# Side-chain changes in a nanobody against a DUF6438 domain-containing protein

Target, the DUF6438 domain-containing protein: MSGLIEKADIREITLERTMSYGRFPVYKIIFRNDGTAIYEGKDNVEKIGRYIGEIDKNDFNWLVELINKLNFLDLDDNYSLNESESASVITTVEYDGKRKRVANHAEAGPMELWTIEKVIDGIIFDIYWENEDEVGAE

Starting binder, a 115-residue nanobody (VHH): QVQLVESGGGLVQAGGSLRLSCAASGFTISFNHMYWYRQAPGKEREWVAAISWYRGRTEYADSVKGRFTISRDNAKNTVYLQMNSLKPEDTAVYYCYVEGYAPYWGQGTQVTVSA

Co-folded model of the target and the binder:
Amino acid sequence: MSGLIEKADIREITLERTMSYGRFPVYKIIFRNDGTAIYEGKDNVEKIGRYIGEIDKNDFNWLVELINKLNFLDLDDNYSLNESESASVITTVEYDGKRKRVANHAEAGPMELWTIEKVIDGIIFDIYWENEDEVGAE
Amino acid sequence: QVQLVESGGGLVQAGGSLRLSCAASGFTISFNHMYWYRQAPGKEREWVAAISWYRGRTEYADSVKGRFTISRDNAKNTVYLQMNSLKPEDTAVYYCYVEGYAPYWGQGTQVTVSA
Repeated sequence: MSGLIEKADIREITLERTMSYGRFPVYKIIFRNDGTAIYEGKDNVEKIGRYIGEIDKNDFNWLVELINKLNFLDLDDNYSLNESESASVITTVEYDGKRKRVANHAEAGPMELWTIEKVIDGIIFDIYWENEDEVGAE
Repeated sequence: QVQLVESGGGLVQAGGSLRLSCAASGFTISFNHMYWYRQAPGKEREWVAAISWYRGRTEYADSVKGRFTISRDNAKNTVYLQMNSLKPEDTAVYYCYVEGYAPYWGQGTQVTVSA
């Protein structure tokens, strides 16, 4: 390839782990192309409450590149298995004035979706989070 | 099925060293952050160390910084905790933990540090 990378104009990437029957983590993460990162922890996570940080531009661009290369925008809107105790992971990409939302229930989705989820998980760990609303959270 | 099996605990004199191992099965540690926790008698379980799968970044509780080192060997699917300059207050059951699709804990390994 000539080295020209073509990608959708992705402005925001959101991952949400929603409430399920059991003890799964419940939180929401938002990455924006301006470097803003927002984390909201709700349950079964070490950080409860709202936190703000910065996503490294190279990490954001790498995630965008993976989303494009793995054809996230062409995935189905929903993947599910018939399991009542499993967590849901919802990944949303805002691009070119549009929105693609993919719900992955009980890891029913394809390997491409799992890969994107894991990369987001990896990036979250490397961000320096500051509690936006509280001091000395425990 | 996901399993975490800790080993390497034992009785050691203050100032000594131990190396804990956590063998994982049923999943690969290659794409998972891995953690060590500990629980002393009568105390709540507390976080000790973490290692990122993404860039290998490590984090430590203030009480163990400079003395403990977490590491991973993805080929052996194993996480390690090297504990140096051990103190009696490090006495606890040490647990390996992964927050993959669901939270999974090991059974724990006892570390006892005598004066």

In the starting model, the binder's CDR1 and CDR2 loops lay against a helical surface containing target Asp59, Trp62 and residues from Trp114 to Asp126. CDR3 reached the target loops carrying Arg23, Phe24, Pro25, Ala87, Ala106 and Glu107. Numbering is sequential along each chain and follows no antibody scheme.

All structures and changes in binding were computed, and none was measured. Each variant was made by changing the reference, the best binder up to that point, and was compared with it.

## Variant 1

Under Tyr35 to Gly and Tyr101 to Asn, predicted affinity moved downward, and neither change was kept. Binder Tyr101 had rested against target Ala87, Ala106 and Glu107, while binder Tyr35 only grazed target Phe125. The variant could not be placed reliably, so the cost of removing these rings could only be inferred.

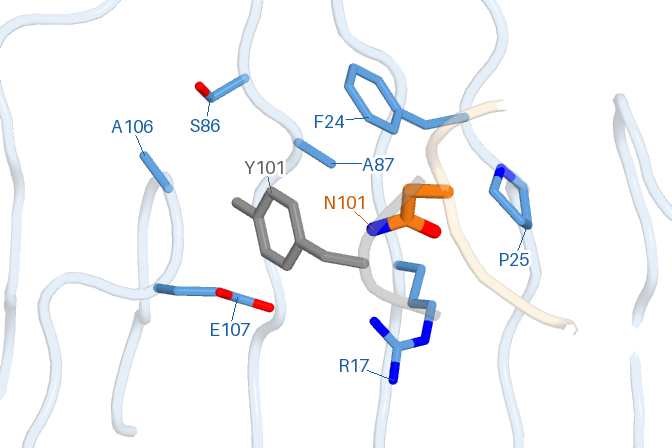
Tyr101 to Asn overlaid on the earlier pose, with the old side chain gray, the new one orange and target residues, including Ala87, Ala106 and Glu107, blue. In every panel, a dashed line is a polar contact in that particular model; some don't hold up in repeat predictions, and the text doesn't count them.

## Variant 2

When Glu99 to Gln and Pro103 to Ile were tried, modelled binding rose sharply, and this variant became the reference. Binder Gln99 stayed against target Pro25. Binder Ile103 kept proline's contact with target Arg23, reached Pro25 and Asn44, and formed a backbone-to-backbone hydrogen bond with Arg23. Unlike proline, isoleucine has a backbone NH to donate, which may have helped, although the two changes were not separated.

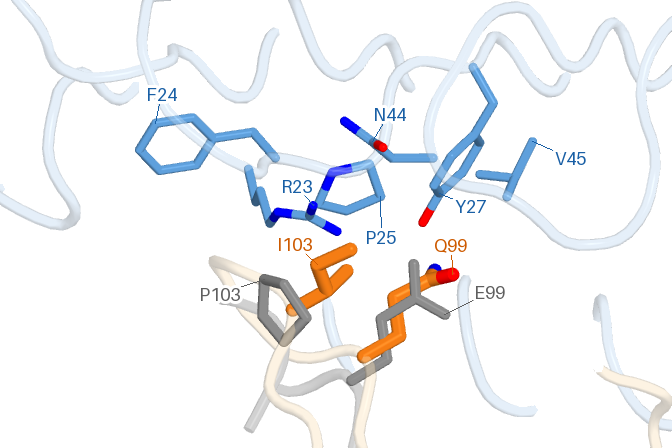
Pro103 to Ile and Glu99 to Gln beside target Arg23, Pro25 and Asn44.

## Variant 3

The variant with Phe31 to Val and Gly100 to Tyr showed greatly reduced predicted binding and was dropped. Binder Phe31 had leaned on target Trp114 and hydrogen-bonded through its backbone to Lys118; valine did neither. Binder Tyr100 reached target Trp114 instead, but a bulky ring in place of a flexible glycine apparently did not compensate.

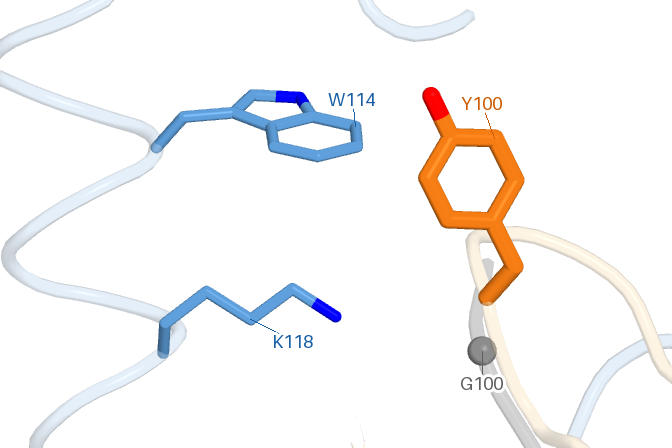
Gly100 to Tyr beside target Trp114 and Lys118.

## Variant 4

With Ile51 to Leu and Arg55 to Gln, the modelled interface was likely worse than that of the reference, which stood. Binder position 51 scarcely met the target in either form. Binder Arg55 had formed a salt bridge with target Asp59, whereas glutamine simply lay against target Asp126. Losing a positive charge near two aspartates was the more plausible cause.

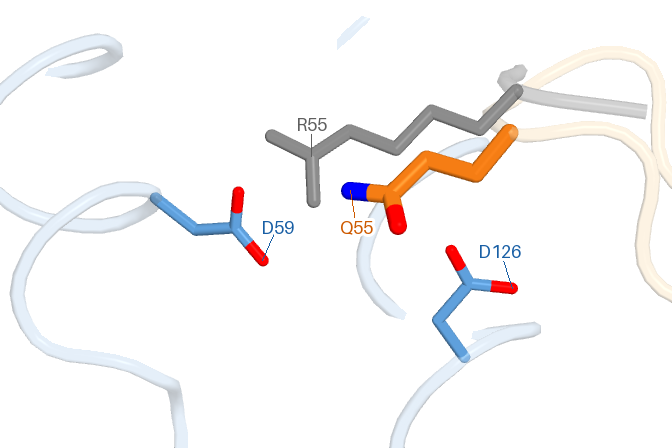
Arg55 to Gln beside target Asp59 and Asp126.

## Variant 5

Checked in silico, Tyr54 to Ser with Ile103 to Lys looked like a major downgrade and was discarded. No dependable binding geometry emerged. Binder Tyr54 had covered target Gly122 and Ile123 and hydrogen-bonded to Asp59, while binder Ile103 had fitted against target Arg23, Pro25 and Asn44. Polar replacements may have weakened nonpolar packing at both patches.

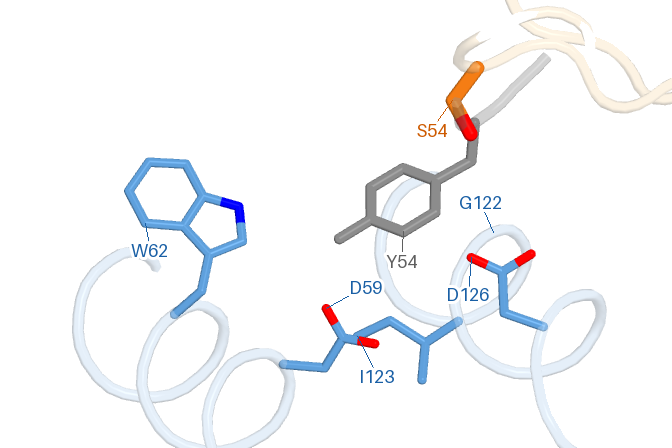
Tyr54 to Ser overlaid on the earlier pose, near target Asp59, Gly122 and Ile123.

## Variant 6

Gln99 to Asn and Gly100 to Asp were predicted to make the binder looser than the reference and were not retained. Binder Asn99 added a hydrogen bond to the backbone of target Asn44, and binder Asp100 formed a salt bridge with target Lys118, which glycine had only brushed. These gains did not explain the decline; the loop may have needed glycine's backbone freedom.

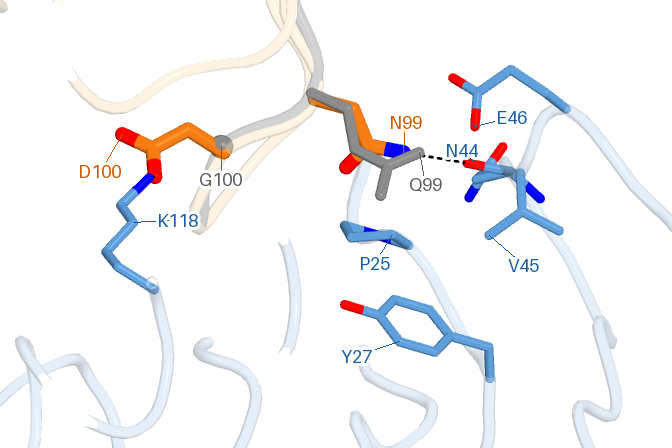
Gln99 to Asn and Gly100 to Asp beside target Pro25, Asn44 and Lys118.

## Variant 7

Under Ser52 to Asn and Tyr101 to Ser, computed affinity fell steeply, leaving the reference in place. The variant's position on the target was uncertain. Binder Ser52 had touched target Phe125, and binder Tyr101 had spanned target Phe24, Ala87, Ala106 and Glu107. Serine was probably too small and polar for that surface, though binder Asn52 may also have contributed.

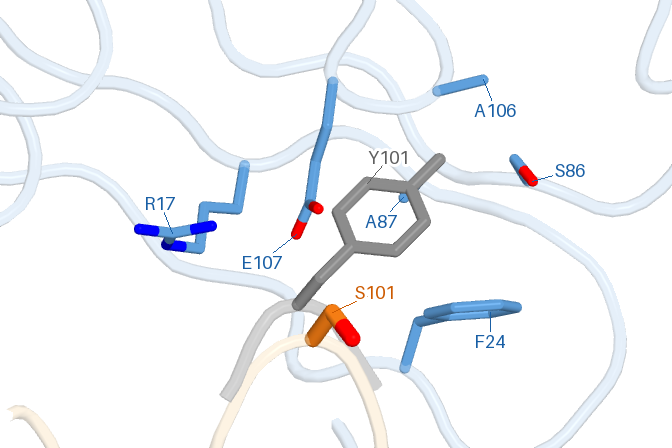
Tyr101 to Ser near target Phe24, Ala87, Ala106 and Glu107.

## Variant 8

Ser52 to Gly and Tyr54 to Phe were tried, and binding rose in the model, so both were carried forward. Without the hydroxyl, binder Phe54 lost the hydrogen bond to target Asp59, but it kept Gly122 and Ile123 and gained Trp62, a patch suited to a nonpolar ring. Binder Gly52 largely withdrew from target Phe125, while binder Tyr35 settled against it. Either rearrangement could have helped.

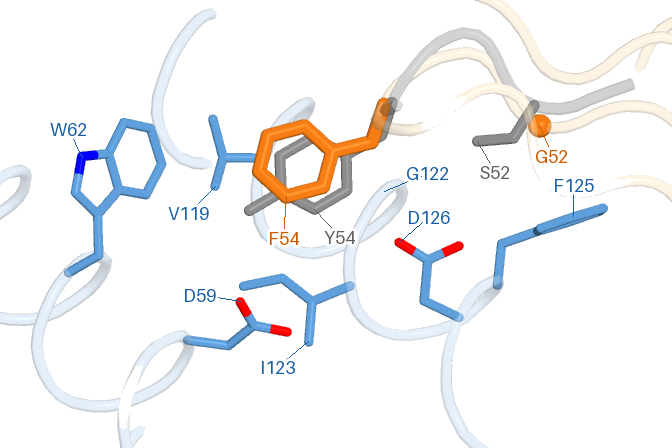
Tyr54 to Phe and Ser52 to Gly beside target Trp62, Gly122, Ile123 and Phe125.

## Variant 9

The variant with Phe31 to Val and Tyr101 to Asp showed much weaker computed binding and was rejected. Here binder Val31 preserved phenylalanine's contacts with target Trp114 and Lys118. Binder Asp101 hydrogen-bonded to target Trp114 but lost Phe24, Ala87 and Ala106, and sat close to Glu107 and Glu117. Lost packing and repulsion between negative charges were plausible causes.

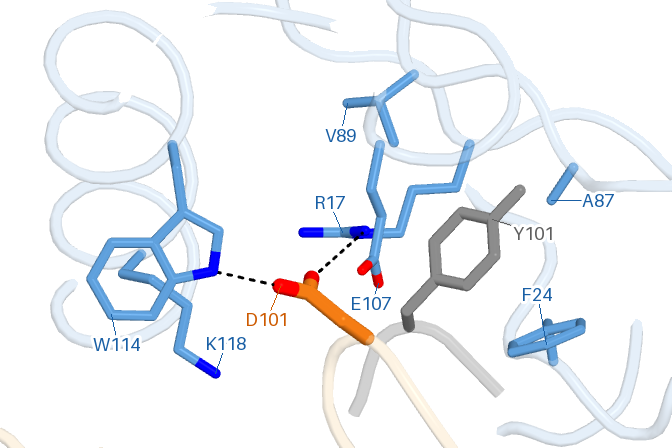
Tyr101 to Asp beside target Phe24, Glu107 and Trp114.

## Variant 10

With Gly52 to Ala and Tyr101 to Lys, the predicted interface was far worse, and the reference was kept. The model gave no trustworthy arrangement of the complex. Lysine might have complemented target Glu107, but its charged tip was probably a poor substitute for a ring against target Phe24, Ala87 and Ala106. The effect of binder Ala52 remained unresolved.

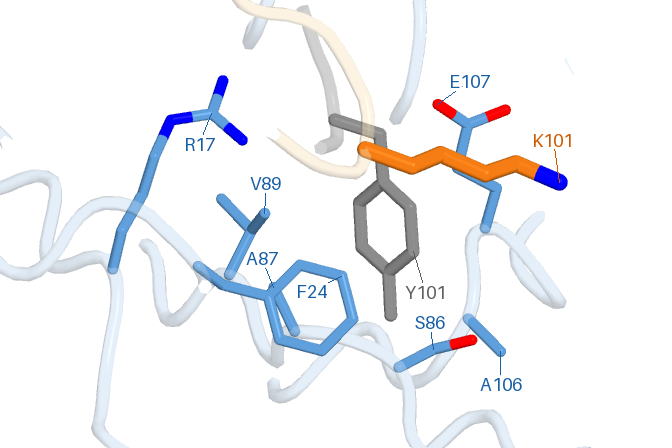
Tyr101 to Lys near target Phe24, Ala87, Ala106 and Glu107.

## Variant 11

Assessed computationally, Tyr97 to Asp with Ala102 to Pro looked like a large step down and was set aside. Binder position 97 lost its faint contact with target Asn44 and Glu46, and binder position 102 shifted from target Phe24 to Arg23. Binder Gln99 and Tyr101 also lost target Pro25 and Phe24, respectively, suggesting a wider disturbance of CDR3, perhaps from proline's rigidity.

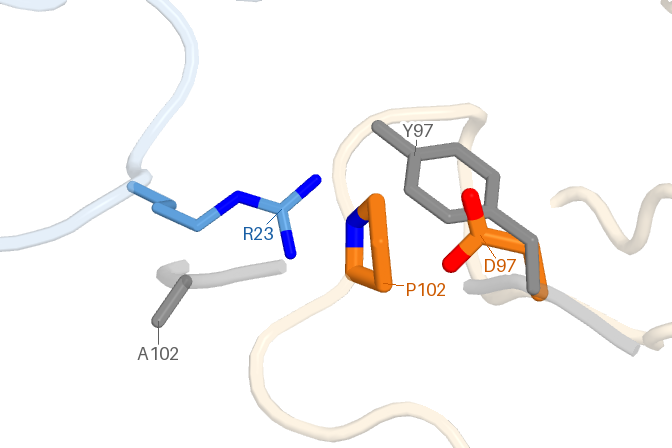
Ala102 to Pro and Tyr97 to Asp with target Arg23, the old binder overlaid on the new pose.

## Variant 12

Tyr101 to Arg and Ile103 to Gly were predicted to give a much looser binder and were not adopted. Binder Arg101 formed a salt bridge with target Glu107 but gave up Ala87 and Ala106. Binder Gly103 lost the backbone hydrogen bond to target Arg23 and nearly all of isoleucine's packing. The new charge pair apparently could not offset these losses.

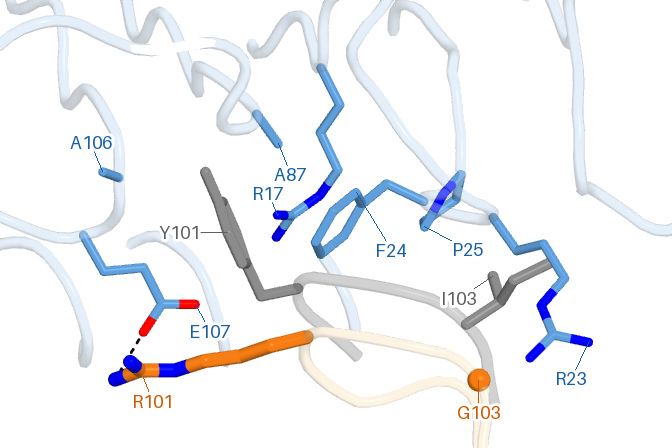
Tyr101 to Arg and Ile103 to Gly beside target Arg23, Phe24 and Glu107.

## Variant 13

Under Asn32 to Gln and Gln99 to Arg, predicted affinity hardly moved, and the reference stayed. Binder Gln32, still an amide, kept the hydrogen bond to target Lys118. Binder Arg99 retained target Pro25, reached Val45 and formed a salt bridge with Glu46. This brought no evident benefit, possibly because pairing charges also costs them contact with water.

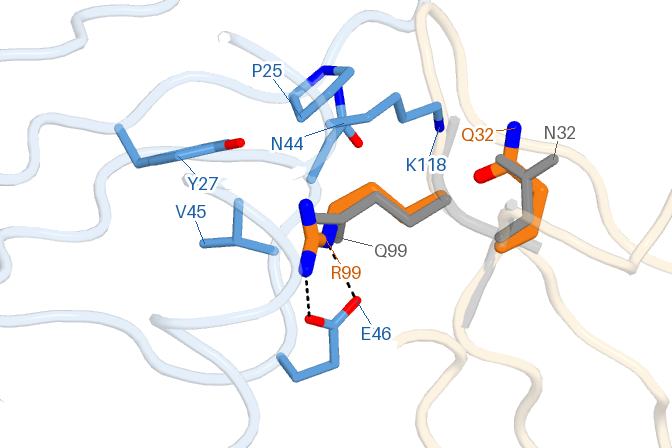
Gln99 to Arg and Asn32 to Gln beside target Pro25, Glu46 and Lys118.

## Variant 14

When Tyr97 to Arg and Tyr101 to Leu were tried, modelled binding held about steady, and neither was carried forward. Binder position 97 remained peripheral. Binder Leu101 lost tyrosine's hydrogen bonds to the target backbone but still covered Phe24, Ala87, Ala106 and Glu107. This suggested that hydrophobic bulk mattered more there than the hydroxyl.

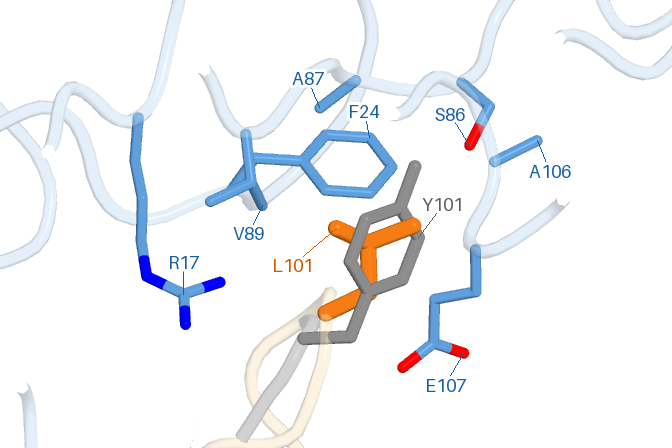
Tyr101 to Leu beside target Phe24, Ala87, Ala106 and Glu107.

## Variant 15

The variant with His33 to Lys and Glu59 to Tyr showed sharply reduced predicted binding and was dropped. It yielded no convincing bound structure. Binder Glu59 had made no stable contact, whereas binder His33 had lain against target Phe125 and hydrogen-bonded to the Asp121 backbone. Lysine may have been too long for that arrangement, although the new tyrosine could not be excluded as a cause.

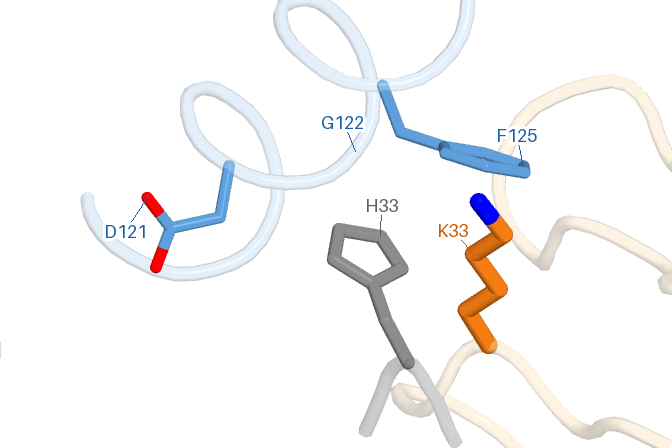
His33 to Lys near target Asp121, Gly122 and Phe125.

## Variant 16

With His33 to Asn and Phe54 to Val, the modelled interface was likely better than that of the reference, which this variant replaced. Binder Asn33 reproduced histidine's contacts with target Asp121 and Phe125. Binder Val54 kept target Trp62 and Gly122 but lost Ile123, and binder Phe31 lost its backbone hydrogen bond to target Lys118. The contacts therefore did not account for the improvement.

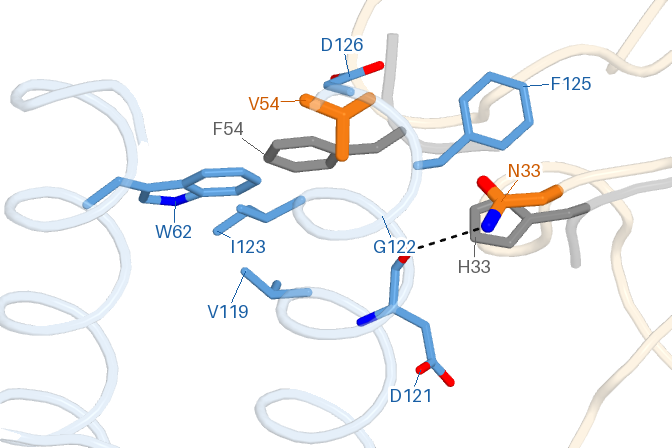
Phe54 to Val and His33 to Asn beside target Trp62, Asp121, Gly122 and Phe125.

## Variant 17

Checked in silico, Val54 to Arg with Gln99 to Asn looked roughly neutral, so the reference was unchanged. Binder Arg54 kept valine's packing, reached target Ile123 and formed salt bridges with Asp59 and Asp126. Binder Asn99 added hydrogen bonds to target Glu46 and the Asn44 backbone. As in variant 13, extra polar contacts gave no clear predicted gain.

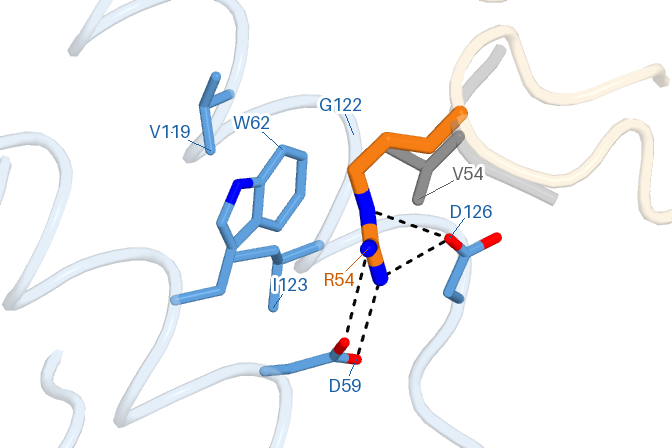
Val54 to Arg beside target Asp59, Trp62 and Asp126.

## Final design and target preferences

The best design was variant 16, predicted to bind far better than the start. It carried His33 to Asn, Ser52 to Gly, Tyr54 to Val, Glu99 to Gln and Pro103 to Ile.

Final sequence: QVQLVESGGGLVQAGGSLRLSCAASGFTISFNNMYWYRQAPGKEREWVAAIGWVRGRTEYADSVKGRFTISRDNAKNTVYLQMNSLKPEDTAVYYCYVQGYAIYWGQGTQVTVSA

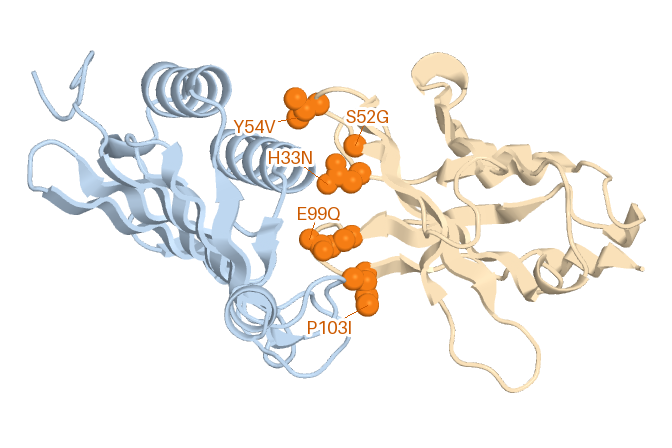
The final complex, with the target pale blue, the binder pale orange and side chains that differ from the start as orange spheres.

Because changes came in pairs, preferences at single positions remained inferences. In CDR3, the predictions favored tyrosine or leucine at binder position 101, against target Phe24, Ala87 and Ala106, and isoleucine at binder position 103, against target Arg23 and Pro25. They also favored retaining binder Gly100 and Ala102, while position 99 tolerated glutamine, asparagine or arginine.

On the helical surface, they favored binder Phe31 against target Trp114, an amide at binder position 32 for target Lys118, and a compact hydrogen-bond donor at binder position 33 for the target Asp121 backbone. Binder position 54 suited side chains able to pack against target Trp62 and Gly122, and binder Arg55 complemented target Asp59 and Asp126. Binder Trp53 and Arg57 also carried the interface but were never varied.

The predictions disfavored small polar or charged residues at binder position 101, glycine or lysine at 103, proline at 102 and loss of the positive charge at 55. They generally favored preserving nonpolar packing and backbone hydrogen bonds over adding salt bridges.